Student: An exposed leucine sits between an aspartate and a valine on a helix of 4-hydroxy-4-methyl-2-oxoglutarate aldolase from Stenotrophomonas koreensis. How does this 79-residue minibinder meet that site?

The target is: MSWTTPDLSDRFPQATVVCLPWRHYGGHARFHGRVVTVRAPADNSRVRELANQPGHGRVLVVDGGGDTAHALLGDLVAAAAVANGWAGVVIHGCVRDVEAVAGMALGVAALGSCPRKTDKQGLGEVDVVLQFGGARIVPGQWIFVDASGVVVLDEHQATAALAEATGATV

The starting binder is: SKKGLSYKQFKKEYEKLVEKADSSEGVTKEEIIDLMDAALNLLGKSFEAVKDELKKMSKVDLYIKKIRLYNEAKEIYEN

Predicted structure:
């Protein structure tokens, strides 16, 4: 059996639901992983750096402040995330190269698309607490994404959810 | 030619290409392939054996493959 975000929300009423009109751009419709956080103020320098590091099945959560005027992820940075084993990217902001990204073995959730890239000035912060979509998102939490939306769980909740999802019975 | 680079020199050139790929200049397939030639040499693998295959690949697929080659070289030379 597999998890769904509605079931997780029902099971864990205190769990964080990230309440935004998410759109899905990647080749994986459902994805989950341990959270790595980035604040990206119209500058994807930290996103590029992390995508080029080992992902270990983690999810990169990017707070771009909801900016719709620039894309924080393009095809080559997404390709780096694929090659380095990231499960996905969740972007409080926009993506570009959506045709290419749709063919990648990667989960990508964002607010929309925009063809304009960021100017690169080395801005942004990694491993910070994020606040968006009515949610407080902390490094090391777990994020779960499907067609219904985005749910964040703590370690205990995620462990329980994933153990049940495997359907292990004696 | 980047084929004769030491691992240290190759790593420096690899990092430059990654920055360039994200810049307004972008990168070409030829630039990616040239760096992959250097990586294959460091790994003791034949560029000539794969040259035609690499030239037929899309830029995105080449970019993925170069990262995998870099990670392989990094594992050998940094451990």
């Amino acid at each position: 059996m597999s998890w769904t975000t509605p079931d997780l929300s029902d099971r864990f009423p205190q769990a964080t639901v990230v309440c935004l009109p998410w759109r899905h751009y990647g080749g994986h419709a459902r994805f989950h992983g341990r959270v790595v956080t980035v604040r990206a103020p119209a500058d994807n320098s930290r996103v590029r750096e992390l995508a080029n590091q080992p992902g270990h099945g983690r999810v990169l959560v990017v707070d771009g402040g909801g900016d719709t005027a620039h894309a924080l992820l393009g095809d080559l940075v997404a390709a780096a995330a694929v090659a380095n084993g990231w499960a996905g990217v969740v972007i409080h902001g926009c993506v570009r190269d959506v045709e290419a990204v749709a063919g990648m073995a990667l989960g990508v959730a964002a607010l929309g698309s925009c063809p304009r890239k960021t100017d690169k000035q080395g801005l942004g912060e990694v491993d910070v607490v994020l606040q968006f979509g009515g949610a407080r998102i902390v490094p090391g939490q777990w994020i779960f994404v499907d067609a219904s939306g985005v749910v964040v769980l703590d370690e205990h909740q995620a462990t329980a959810a994933l153990a049940e999802a495997t359907g292990a019975t004696v | 030619s980047k084929k004769g680079l030491s691992y240290k020199q190759f790593k420096k050139e690899y990092e430059k290409l990654v920055e360039k790929a994200d810049s307004s200049e972008g990168v070409t397939k030829e630039e990616i392939i040239d760096l992959m030639d250097a990586a294959l040499n460091l790994l003791g693998k034949s560029f000539e054996a794969v040259k035609d295959e690499l030239k037929k690949m899309s830029k995105v697929d080449l970019y993925i493959k170069k990262i995998r080659l870099y990670n392989e070289a990094k594992e050998i030379y940094e451990n």

Tutor: Every structure and binding effect here is a computed prediction, not a measurement. That leucine, target L76, lies against binder Y63. Along the same binder helix, helix 4, V60, I64 and I67 cover target D75, A79, A80 and A83, and N71 hydrogen-bonds to target N84. From helix 1, binder D22 touches target K120 and forms a salt bridge with R48.

Student: The first step is V27Y, at a binder loop valine that grazes target L76. What happens?

Tutor: It is predicted to destabilize the complex. The tyrosine rests on L76, but the pose shifts and binder D22 loses its packing against target R48 and K120, which may outweigh the gain.

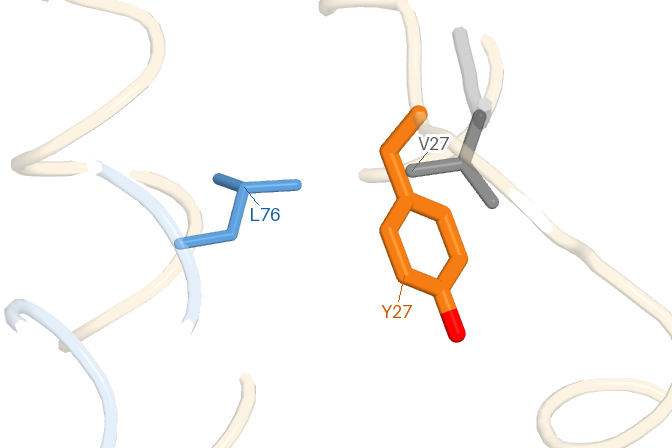
V27Y beside target L76, with the old side chain gray, the new one orange and target residues blue. Throughout, dashed lines are the polar contacts of just the one model drawn; only those that persist from model to model count as bonds in the text.

Student: What about V60L with N71P? In helix 4, the valine touches target D75 and the asparagine bonds to target N84.

Tutor: The pair is predicted to destabilize the complex greatly, and no reliable pose emerges. Proline cannot make that hydrogen bond and tends to break helices, though the leucine may share the blame.

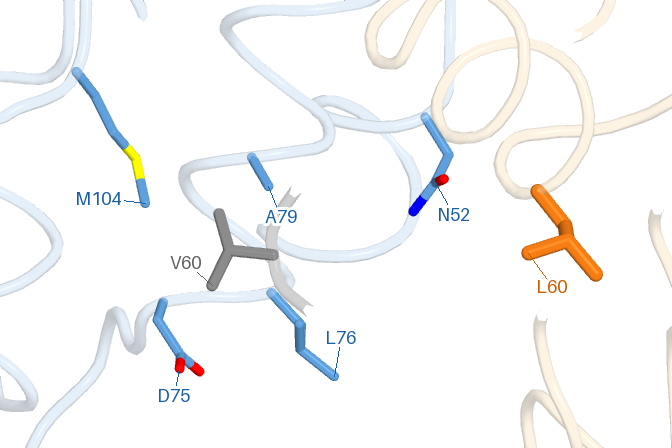
V60L laid onto the earlier pose, near target N52, D75, L76, A79 and M104.

Student: And I64V, where the isoleucine spans target A79 and A83?

Tutor: This mutation is predicted to destabilize the complex. Valine keeps A79 but loses A83, probably because it is too short to reach both.

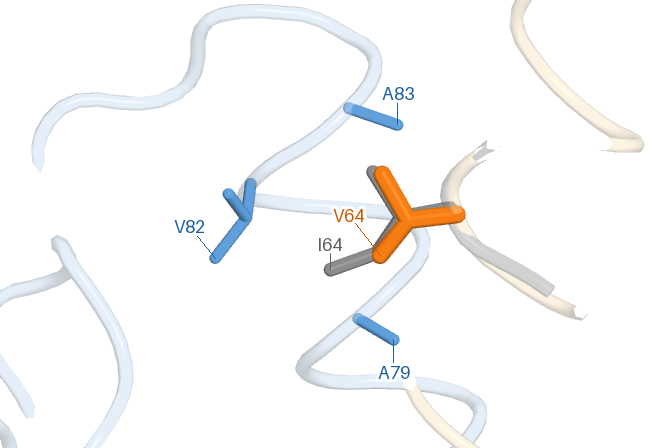
I64V with target A79, V82 and A83.

Student: Suppose V60E comes with I64M, changing the residues over target D75, A79 and A83.

Tutor: A large destabilization is predicted, with no dependable pose. Glutamate might be repelled by D75, but its effect cannot be separated from methionine's.

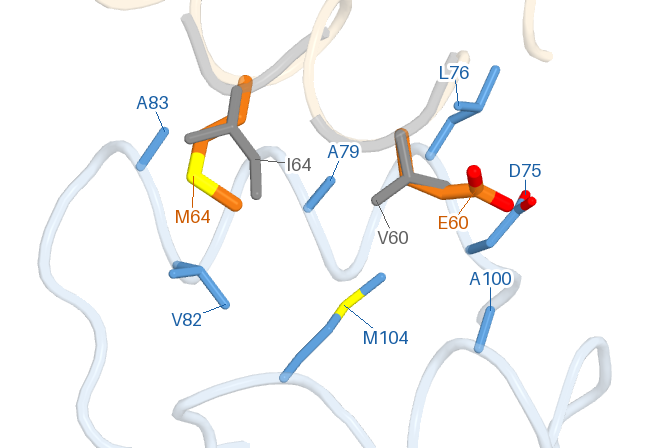
V60E and I64M with target D75, L76, A79, V82, A83, A100 and M104.

Student: Binder S24, in a loop, just brushes target K117. What does S24T do?

Tutor: It is predicted to stabilize the complex, giving the best design so far. T24 lies against target L76 and makes a backbone hydrogen bond with target D75. Binder A21 also settles on L76, and binder E19 gains a salt bridge and backbone hydrogen bond with target R48, although D22 stops packing there. The added methyl may help seat the loop.

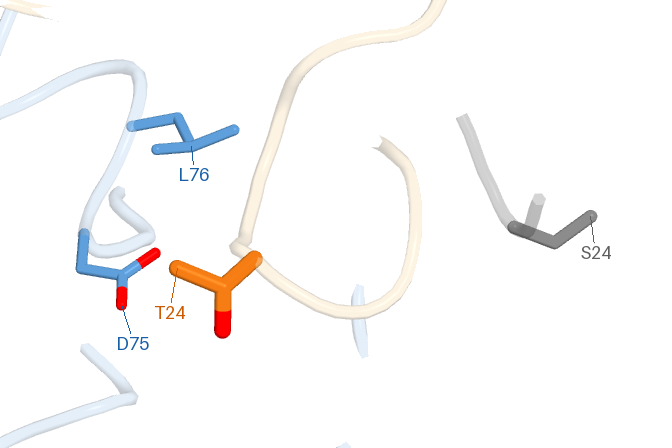
S24T near target D75 and L76, with the old binder laid onto the new pose.

Student: Next is K66H, at a helix 4 lysine with no lasting target contact.

Tutor: The histidine is predicted to stabilize the complex and is kept. It makes no steady contact either, but binder S23 gains a hydrogen bond to target D97, and binder R68 meets target A83. The effect seems indirect.

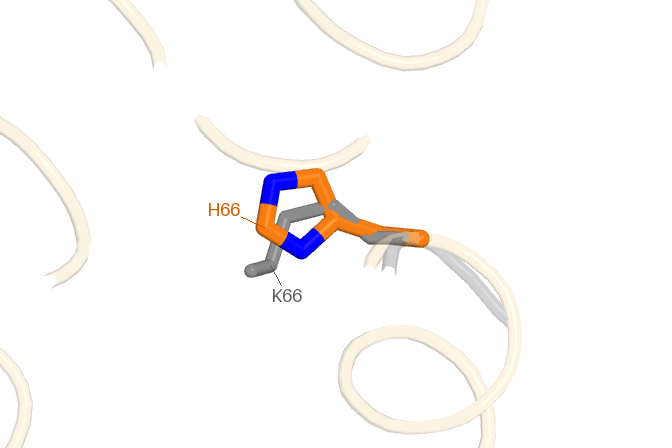
K66H, with no target residue close enough to draw.

Student: What of E19I, T24D, K45E and I76K together? Binder E19 holds target R48, T24 meets target D75 and L76, and the others lack steady contacts.

Tutor: Together they are predicted to stabilize the complex, so all carry forward. D24 forms a salt bridge with target K117, while the other new residues have no regular partner. Binder D22 packs and pairs with R48 but loses backbone hydrogen bonds to target L76 and V77, and binder A21 eases off L76. Matching acids to these basic residues plausibly helps, though no mutation is isolated.

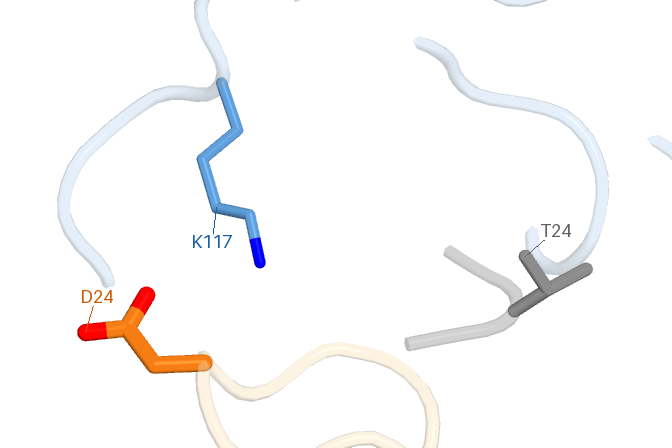
T24D near target K117, with the old binder laid onto the new pose.

Student: So A21, in helix 1, now only skims target L76. How does A21M fare?

Tutor: It is predicted to destabilize the complex sharply. Methionine does reach L76, while binder I64 loses target V82. Perhaps the bulk disturbs how helix 4 sits.

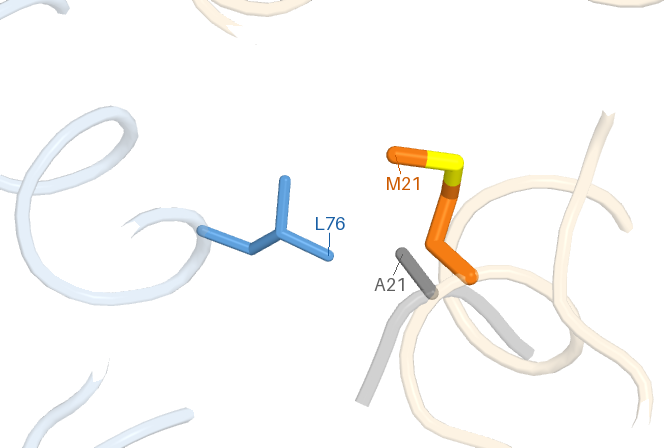
A21M beside target L76.

Student: And K3R, at a binder loop position without a steady target partner?

Tutor: Predicted stability is essentially unchanged. Arginine keeps the charge and finds no partner either, so the lysine stays.

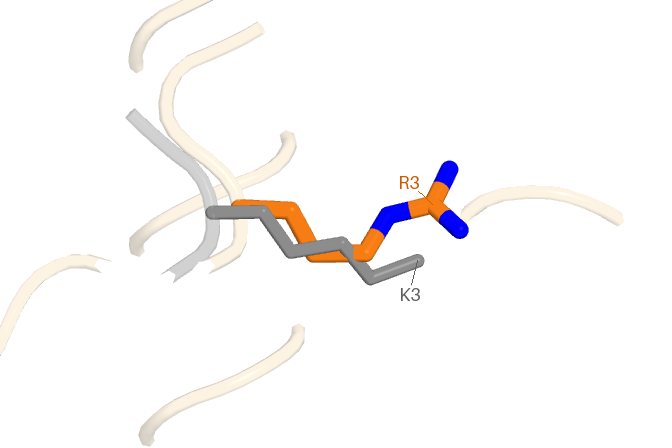
K3R, with no target residue near enough to show.

Student: Binder I67 lies over target A80 and A83. What follows from I67N?

Tutor: The prediction is a much less stable complex. Asparagine keeps A83 and hydrogen-bonds to target N84, but loses A80. A polar bond seems a poor trade for nonpolar cover over these alanines.

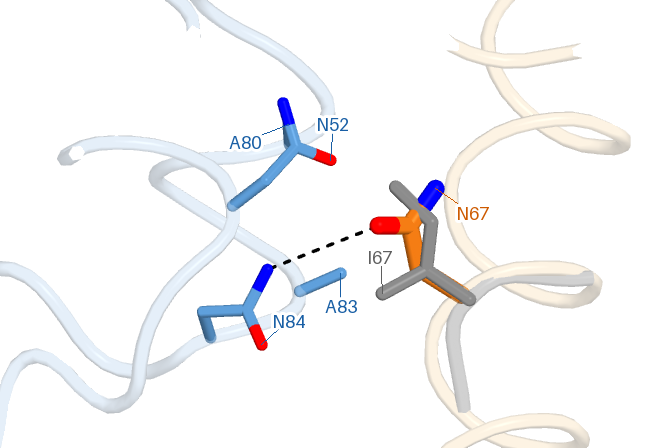
I67N with target N52, A80, A83 and N84.

Student: What about A21R, again replacing the alanine at the edge of target L76?

Tutor: That is predicted to destabilize the complex severely. Arginine hydrogen-bonds to target N52, but binder D22 loses its salt bridges with target R48 and K120. Taken with methionine, this suggests that long side chains fit badly here.

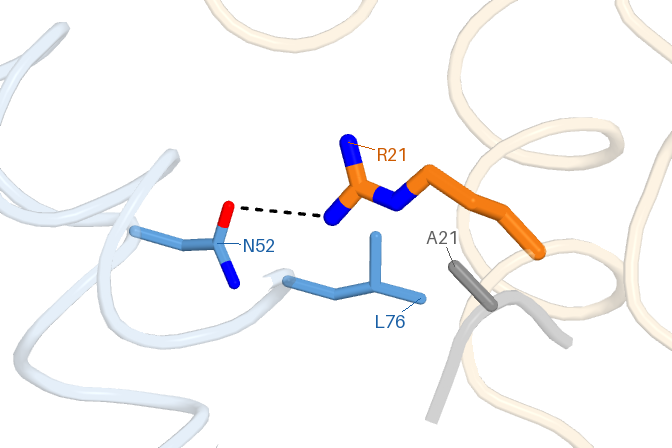
A21R with target N52 and L76.

Student: The next step pairs Q9E in helix 1 with D52E in helix 3. Neither binder position steadily touches the target.

Tutor: The complex is predicted to be about as stable as before. Neither glutamate engages the target, and neither is kept.

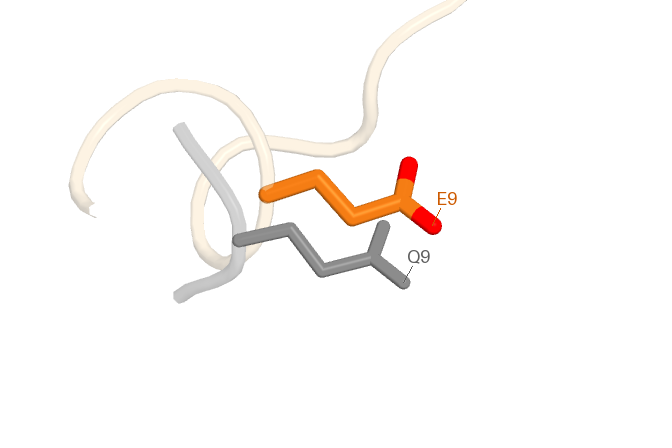
Q9E, with no target residue within drawing range.

Student: How about Y14H with N41F? Binder Y14, in helix 1, grazes target N52, and N41, in helix 2, has no regular contact.

Tutor: These are predicted to stabilize the complex, and both join the best design so far. Neither new residue holds on to the target, so the contacts leave the gain unexplained.

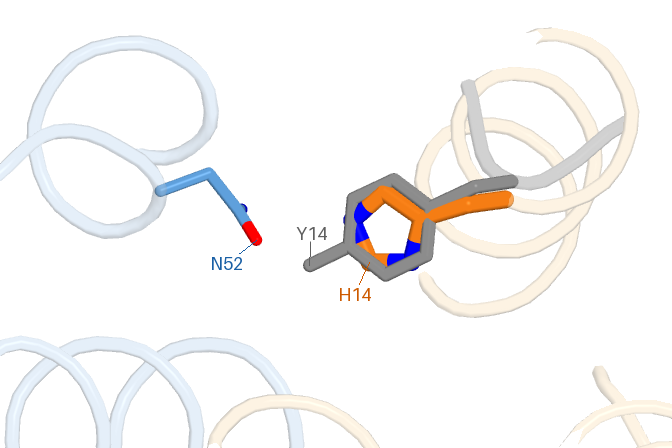
Y14H near target N52.

Student: Now take D24E, Y63F, I64R and R68K. On the target, D24 pairs with K117, Y63 covers L76, I64 spans A79, V82 and A83, and R68 meets A83.

Tutor: This set is predicted to destabilize the complex strongly. E24 loses the salt bridge and sits near the like-charged target D119, R64 loses A79, and K68 hardly reaches A83, while F63 keeps L76. Repulsion and poorer packing could both contribute.

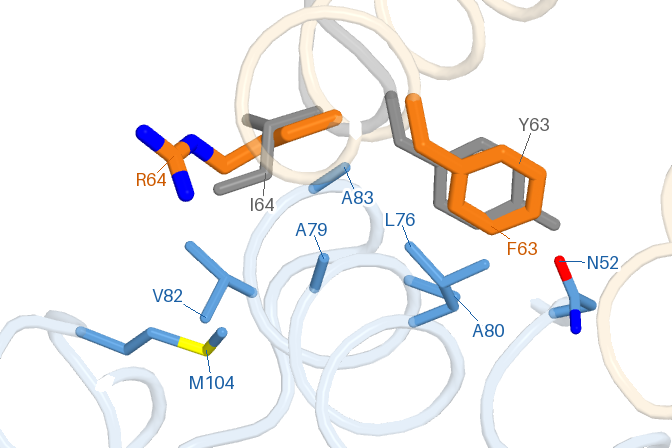
I64R and Y63F with target N52, L76, A79, A80, V82, A83 and M104.

Student: Binder V60 currently rests against target D75 and M104. What does V60F do?

Tutor: Phenylalanine is predicted to destabilize the complex greatly. It contacts target A100 and M104 and leaves D75, suggesting that the ring does not fit where valine sits.

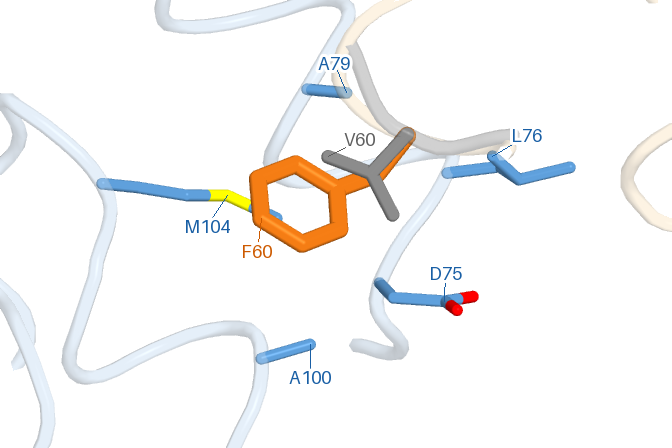
V60F with target D75, L76, A79, A100 and M104.

Student: And V60Y, from that same valine against D75 and M104?

Tutor: Again, a large destabilization is predicted. Tyrosine also turns to target A100 and M104, and binder A21 gains contact with target L76. Ring size is the likely shared problem.

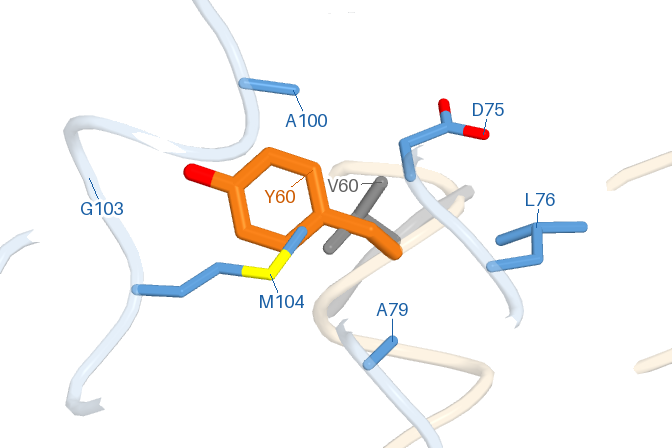
V60Y with target D75, L76, A79, A100, G103 and M104.

Student: Consider V18N, D22I, V60D and Y63F. Binder V18 touches target R48 and N52. D22 hydrogen-bonds to target N44, touches V77 and pairs with R48 and K120. V60 meets target D75 and M104, and Y63 covers target L76.

Tutor: The combination is predicted to destabilize the complex badly, leaving no trustworthy pose. Removing the acid from R48 and K120 while putting one beside D75 is a plausible cause, but individual effects are unknown.

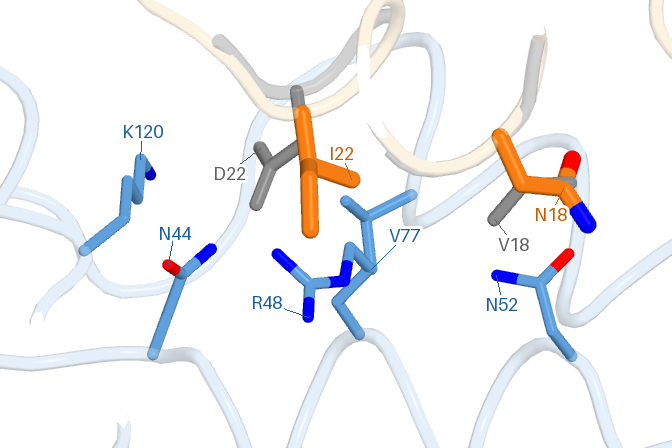
D22I and V18N laid onto the earlier pose, near target N44, R48, N52, V77 and K120.

Student: Which design is best overall?

Tutor: The one carrying Y14H, E19I, S24D, N41F, K45E, K66H and I76K. These are predicted to stabilize the complex greatly relative to the start, with a confidently modelled interface.

Its sequence is: SKKGLSYKQFKKEHEKLVIKADSDEGVTKEEIIDLMDAALFLLGESFEAVKDELKKMSKVDLYIKHIRLYNEAKEKYEN

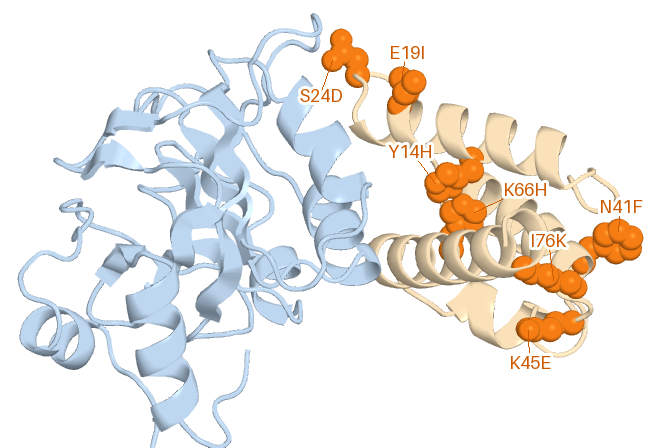
The final complex, with the target pale blue, the binder pale orange and side chains that differ from the start as orange spheres.

Student: So what does this target want from a binder?

Tutor: The predictions favor a largely nonpolar face on helix 4: compact V60 against target D75 and M104, aromatic Y63 on target L76, and isoleucines at 64 and 67 across target A79, A80, V82 and A83. At the rim, binder R68 leans on A83 and N71 hydrogen-bonds to target N84. They also favor acids facing the basic patch, D22 for target R48 and K120 and D24 for target K117, with binder V18 against target R48 and N52. Several of these preferences rest on modelled contacts or combined mutations alone.

The predictions disfavor long side chains at binder position 21, tyrosine at 27, aromatic rings at 60, a shorter residue at 64 and a polar one at 67. In these models, a new contact often fails to repay the loss of existing packing or salt bridges.